Design review of a minibinder against a Mucilaginibacter AIG2-like protein

The target is the gamma-glutamylcyclotransferase AIG2-like domain-containing protein from Mucilaginibacter, possibly a single domain of it.

Target sequence: MNLRVTSDTSVVKKTPPHLLFVYGTLLQPGNEFADYLNQHCKFITRGKLKGILYDIGEYPGLILNDTTGYVFGNIYQIDKEDVLKELDIYEGVGPDEEQPNLYLRLSLPIETDSGSMQAWVYVYNRPIDRLPVIASGNYAEYLKFKA

Starting binder sequence: NKIREAVERAEKEFPELPFSPRERKMIQEMLEEVKEKVASGEETEEVYMILLRIAAKLRRRRQRRRQQQ

Computed backbone of the complex, before any changes:
């Protein structure tokens, strides 16, 4: 790609960015997809969402619930649709992925220190029978004690 | 090198997981594509994305194996 500093007058209008609430393995240092997220997305703020967090084994699962429990995570800004598409593949979301999809991607209001923010959330979409509950709602904290 | 390390990890883990013959062929072809591109010096975002997709498939099959235990 031949890039130069020019006075070219073309203006590219950006589409509105996507926001993504991340609560699981994408927050873990050293995870390859976590590195991808940090390279292509901008951290915005911390947030929380009402729900129950389960330990699936290799990854957590959030189940929506209107009780007093919270799942804690980070909100990232995604500027490119291709990045969101790759995250969907990683999370097993889409018609070409195994059915039922592992997660569903839903747009939900996330509570933050600055108020409510609408963000995409990967909500677990498979059975949770007899799976451990992560009572704290904090996956990173839970992993410190899981061994 | 991050890409080469990821290829090594995938090649080590892949044979140990209970993939179907069709799935094995697909992942093998993805790995061969990555290896060819790395050998030609083409360590691009495209190559990295193929490796991430492989990693996701391995992770999900690892989880399924745990549930069958």

Every structure and every effect on binding described here comes from computation, with no measurement behind it.

1. Arg9Glu in the binder's first helix and Arg66Leu in its third are together predicted to be damaging, so the starting design remains the parent. Arg9 forms a salt bridge with target Glu32, while Arg66 forms one with target Glu58 and hydrogen-bonds to the neighbouring Gly57 backbone. The variant cannot be placed reliably on the target. Removing positive charges from an acidic surface may be the cause, but the two changes cannot be separated.

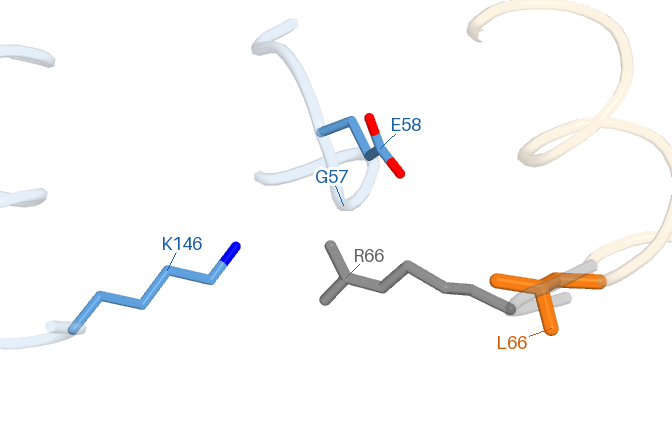
Arg66Leu is shown near target Gly57, Glu58 and Lys146, with the old side chain gray, the new one orange and target residues blue. Here and below, any dashes link polar atoms that lie close in one sampled model; the discussion ignores those that don't recur across predictions.

2. With Met49Glu, in the third helix, the design is predicted to bind more weakly, and the parent stays. Methionine rests against target Tyr36 and Glu86. No dependable pose emerges for the variant, but glutamate probably suits the aromatic ring poorly and brings a like charge toward Glu86.

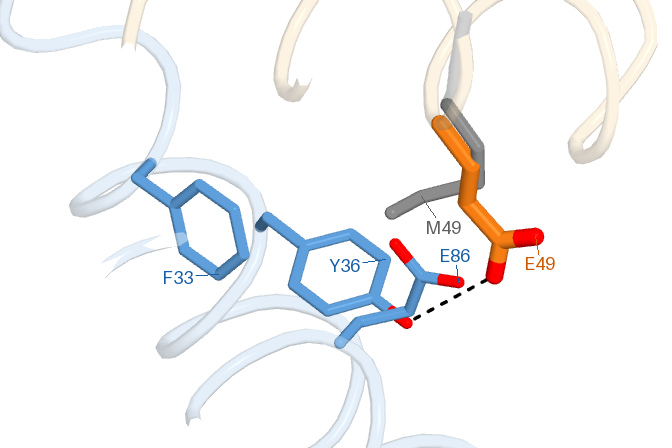
Met49Glu is shown with target Phe33, Tyr36 and Glu86.

3. For Tyr48Asn and Met49Lys, adjacent in the third helix, the predicted effect is negative, and neither is kept. In the parent both residues lie against target Tyr36, and Tyr48 also hydrogen-bonds to the target's Glu32 backbone. The new pose is uncertain. Lysine could in principle pair with Glu86, so nonpolar contact may matter more here than charge, although the asparagine could equally be responsible.

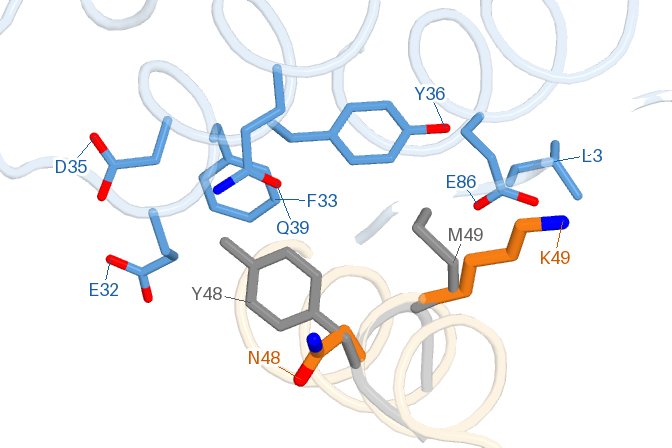
Tyr48Asn and Met49Lys are shown with nearby target residues, including Glu32, Tyr36 and Glu86.

4. Met49Leu is predicted to be advantageous, and this variant becomes the parent. Leucine touches the same target residues as methionine, Tyr36 and Glu86. It is less flexible and sits well in helices, so it may provide the same nonpolar cover at a lower cost in ordering. Alongside the two charged replacements, this suggests a hydrophobic preference at position 49.

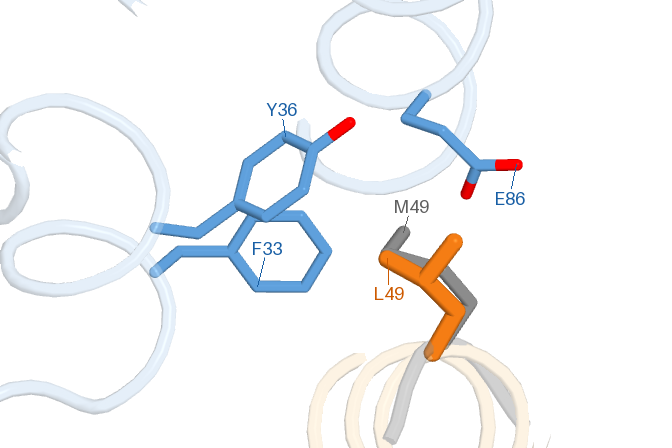
Met49Leu is shown beside target Phe33, Tyr36 and Glu86.

5. Arg59Gln with Gln63Arg, a helical turn apart, gives a design predicted to bind more weakly, leaving the parent unchanged. Binder Arg59 lies against target Tyr59 and Tyr90 and hydrogen-bonds to Thr25 and Tyr90; glutamine retains only the Tyr90 bond. Binder Gln63 hydrogen-bonds to the backbone of target Ile56 and Glu58, whereas arginine only grazes Glu58. New salt bridges to target Glu97 and Glu98 apparently do not compensate for these and other nearby losses.

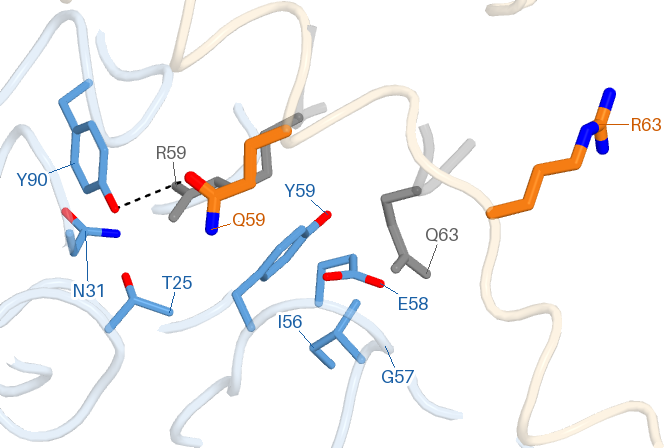
Arg59Gln and Gln63Arg are shown among target residues including Thr25, Ile56, Glu58, Tyr59 and Tyr90.

6. Gln68Glu, near the binder's C-terminus, has a positive predicted effect and is carried forward. Neither side chain makes lasting contact with the target, and binder Arg66 loses its hydrogen bond to the target's Gly57 backbone. The contacts do not explain the gain. Glutamate might steady this arginine-rich stretch of helix.

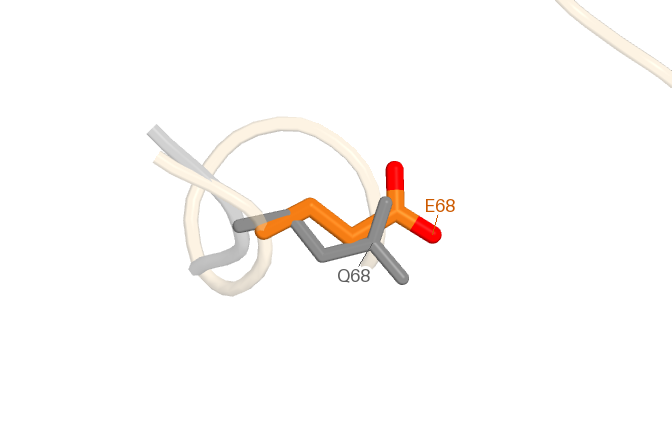
Gln68Glu is shown with no target residue close enough to draw.

7. The third-helix combination of Leu52Ile, Arg59Gln and Arg64Glu is predicted to be very damaging and is dropped. Isoleucine keeps leucine's contacts with target Glu32 and Phe33 but exchanges Tyr36 for Tyr90. Gln59 gives up the arginine's hold on target Tyr90 and Thr25, bonding to the Glu58 backbone instead. Glu64 gains a salt bridge with target Arg126 but faces a like charge in Glu98, the arginine's former partner. Arg59Gln has now appeared in two weaker predictions, though never alone.

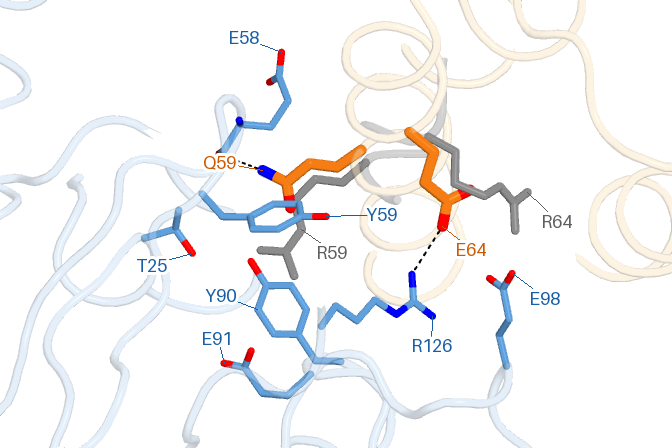
Arg59Gln and Arg64Glu are shown with target residues including Glu58, Tyr90, Glu98 and Arg126.

8. With Ala56Val and Arg62His, both in the third helix, the design is predicted to bind much more weakly, and the parent is retained. Ala56 sits against target Tyr90, and Arg62 forms a salt bridge with target Glu58. The variant has no trustworthy pose. Branched valine may crowd the tyrosine, and the mostly neutral histidine is a poor partner for glutamate; either could contribute.

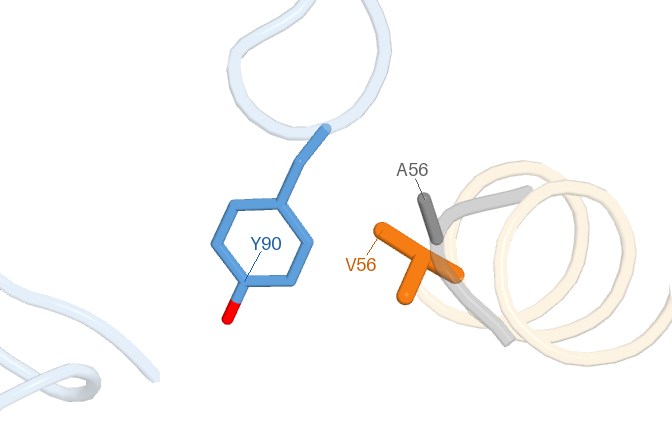
Ala56Val is shown next to target Tyr90.

9. Glu23Gln in the second helix and Arg65His in the third yield a new parent, predicted to bind more tightly. Glu23 has no stable target contact, but glutamine hydrogen-bonds to the backbone of target Asp96. Removing a negative charge plausibly eases the approach to the target's acidic Asp96–Glu98 loop, and binder Lys57 now pairs with Glu97, although Arg59 loses its bond to target Thr25. Position 65 stays off the interface, but a contribution from it cannot be excluded.

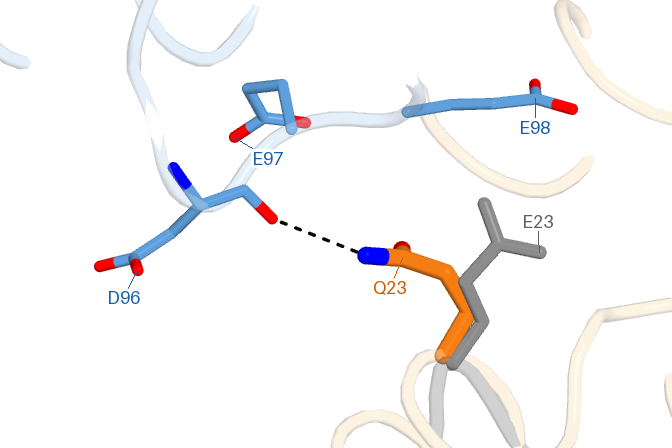
Glu23Gln is shown near target Asp96, Glu97 and Glu98, with the old binder laid onto the new pose.

10. The predicted effect of Arg53Ala with Arg60Ile, both in the third helix, is strongly negative, so the parent stands. Ala53 touches target Phe33 and Ile89 but cannot keep the salt bridge to Glu86. Arg60 hydrogen-bonds to the backbone of target Ile89 and Tyr90, contacts Gly92 and Leu102, and pairs with Glu97; isoleucine merely brushes Tyr59 and Tyr90. Binder Gln23 also loses its backbone bond to Asp96. Giving up two charged anchors at once may be too much.

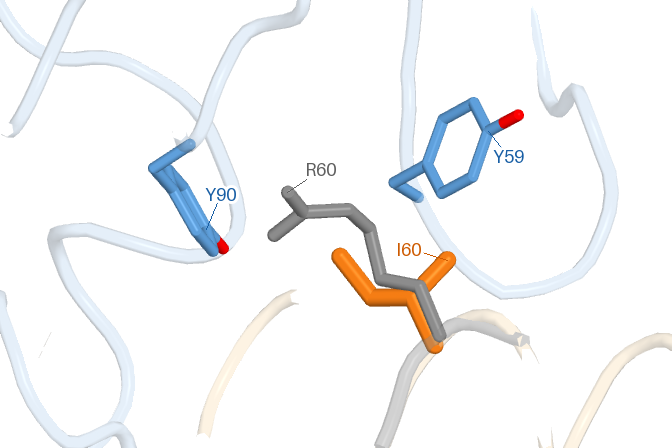
Arg60Ile is shown near target Tyr59 and Tyr90, with the old binder laid onto the new pose.

11. Met26Ile in the second helix, with Arg60Ile and Gln67Leu in the third, is predicted to be advantageous, and all three enter the parent. Before and after, position 26 only skims target Asp96, and position 67 skims Ile56, Tyr124 and Leu131. Ile60 gives up the arginine's polar bonds but this time rests on target Leu102, a suitable nonpolar partner. Binder Arg61 gains contact with target Glu98, and Arg64 bonds to the Gln99 backbone. No single change can be credited, but isoleucine is evidently acceptable at position 60 in this setting, where Arg53 remains.

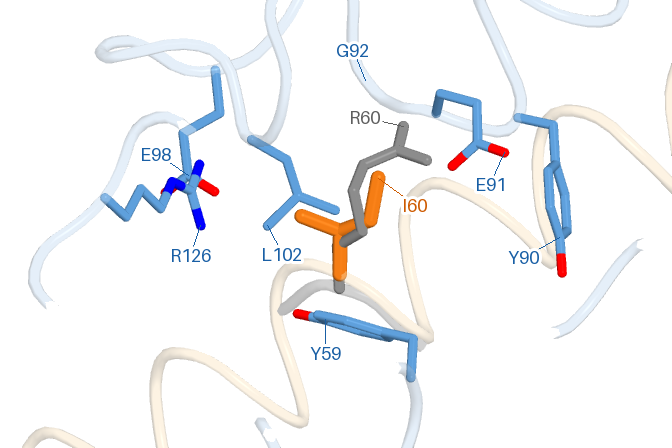
Arg60Ile is shown among target residues including Tyr90, Gly92, Glu98 and Leu102.

12. Leu52Glu and Lys57Val, in the third helix, are predicted to be damaging and are not adopted. Leu52 covers target Glu32 and Phe33, while glutamate touches only Glu32, a like charge. Val57 loses the lysine's salt bridge to target Glu97 and meets Phe33 and Ile89 instead. The binder takes a different pose, perhaps because both changes mismatch their original surroundings.

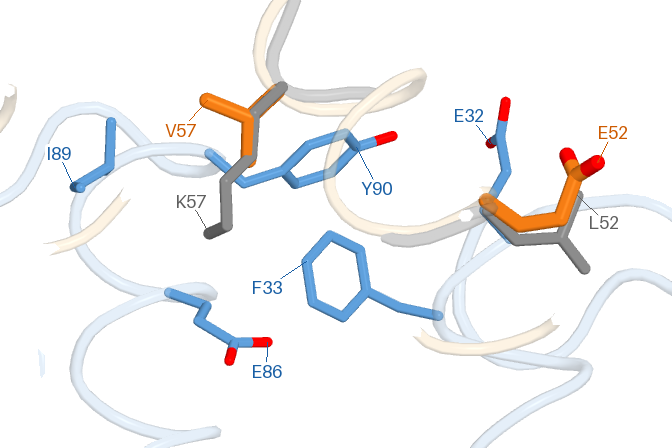
Leu52Glu and Lys57Val are shown with target Glu32, Phe33, Glu86, Ile89 and Tyr90, with the old binder laid onto the new pose.

13. Arg59Tyr, in the third helix, is predicted to make the design bind far more weakly, and the parent holds. The arginine lies along target Glu58, Tyr59 and Tyr90, hydrogen-bonding to both the backbone and side chain of Tyr90. With tyrosine, no reliable placement is found. Taken with the glutamine variants, this suggests that the site needs arginine's reach, charge and multiple hydrogen-bond donors.

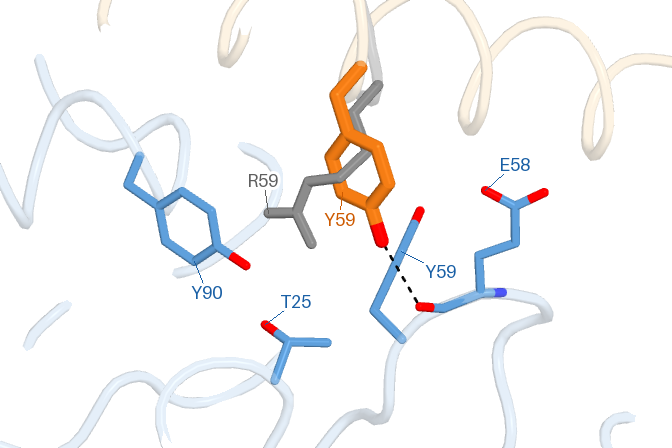
Arg59Tyr is shown with target Thr25, Glu58, Tyr59 and Tyr90.

14. Tyr48Ala, Leu52Tyr and Arg64His, spread along the third helix, are predicted to be tolerated, with no clear difference, so the parent is kept. Tyr48 by now has only marginal contact with target Glu32, leaving alanine little to lose. Tyr52 covers target Glu32 and Phe33 as leucine does. His64 loses the salt bridge to target Glu98 and the bond to the Gln99 backbone, but also removes a positive charge near Arg126. Gains and losses may cancel.

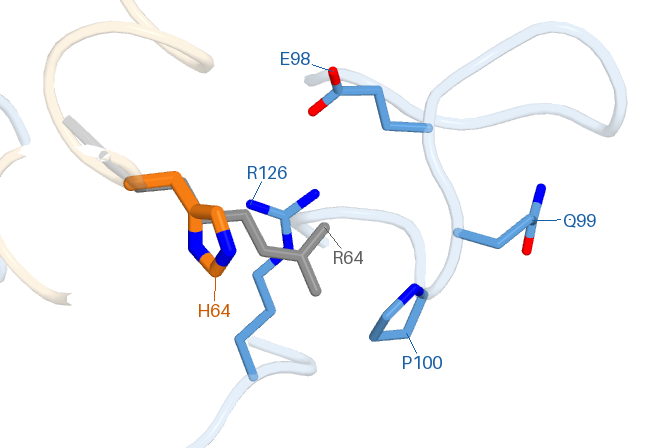
Arg64His is shown near target Glu98, Gln99, Pro100 and Arg126.

15. Ala56Tyr has a large negative predicted effect and is discarded. The alanine, on the third helix's binding face, lies directly against target Tyr90, and the variant's pose is unresolved. This single change, like the earlier pair containing valine, suggests there is little room for a larger side chain.

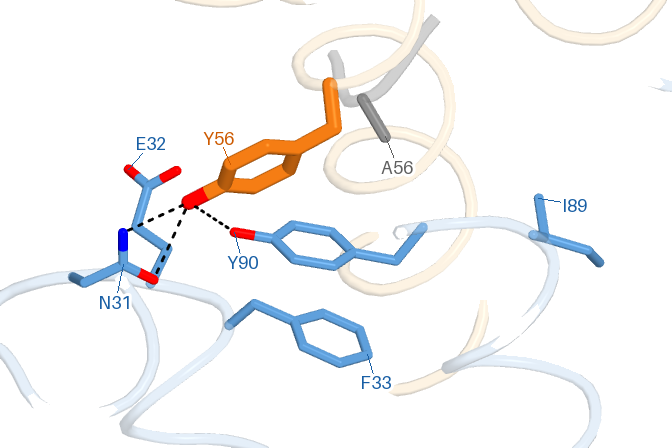
Ala56Tyr is shown with target Asn31, Glu32, Phe33, Ile89 and Tyr90.

16. With Arg53Ala alone, the design is predicted to bind more weakly, and the parent remains. The salt bridge to target Glu86 disappears, and packing against Ile89 shrinks to a light touch. Arginine appears useful for both its charged tip and its long stem. Its removal probably explains part of the larger predicted loss in trial 10.

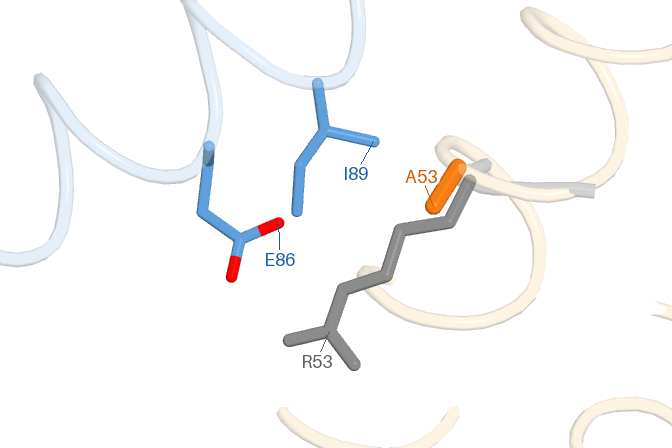
Arg53Ala is shown beside target Glu86 and Ile89.

17. Gln63Tyr, late in the third helix, is predicted to be severely damaging and is not kept. Tyrosine contacts target Ile56, Tyr59 and Leu102 and hydrogen-bonds to Tyr124, but loses glutamine's bonds to the Ile56 and Glu58 backbone. Binder Arg59 and Arg64 also lose some contacts. Arginine forfeits the same backbone bonds in trial 5, suggesting that a fitted amide matters more here than added bulk.

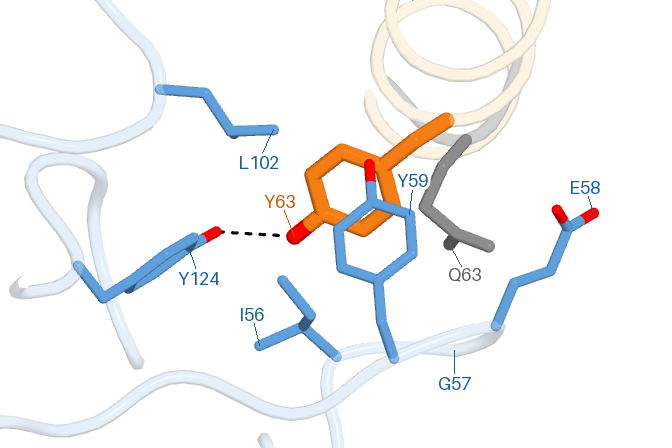
Gln63Tyr is shown among target residues including Ile56, Glu58, Tyr59, Leu102 and Tyr124.

The best design overall is the parent from trial 11, carrying Glu23Gln, Met26Ile, Met49Leu, Arg60Ile, Arg65His, Gln67Leu and Gln68Glu. It is predicted to bind much more tightly than the starting design, and its interface is modelled with confidence.

Final binder sequence: NKIREAVERAEKEFPELPFSPRQRKIIQEMLEEVKEKVASGEETEEVYLILLRIAAKLRIRRQRHRLEQ

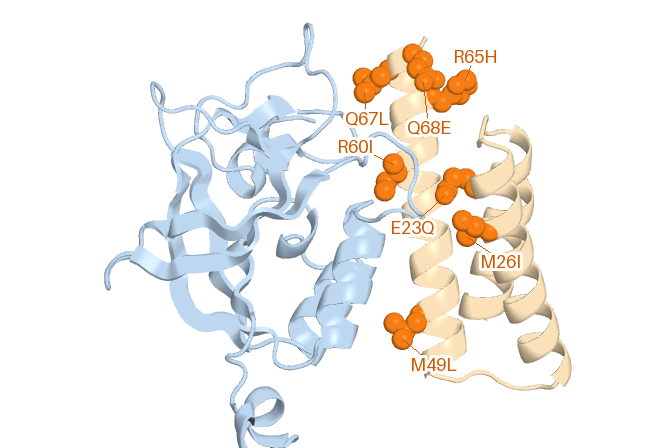
The final complex is shown with the target pale blue, the binder pale orange and the side chains that differ from the start as orange spheres.

Against this target, the predictions favor a helix that covers aromatic residues and reaches the surrounding acids with positive side chains. Single changes give the clearest support to binder Arg59 and a small Ala56 at target Tyr90, Gln63 at the target's Ile56–Glu58 backbone, Arg53 at target Glu86, and Leu49 at target Tyr36.

Combined changes give softer support to a large uncharged residue at binder position 52, over target Phe33, and a neutral Gln23 beside the acidic loop. Binder Ile60 suits target Leu102 when Arg53 is present. In the final model, binder Arg22, Lys57, Arg61, Arg62, Arg64 and Arg66 pair with target Asp96, Glu97, Glu98 and Glu58, though none is tested alone, and positions 48 and 64 appear to allow some variation.

The predictions disfavor bulk at binder position 56, replacement of Arg59 or Gln63, removal of Arg53, and charged residues on the aromatic patch beneath positions 49 and 52.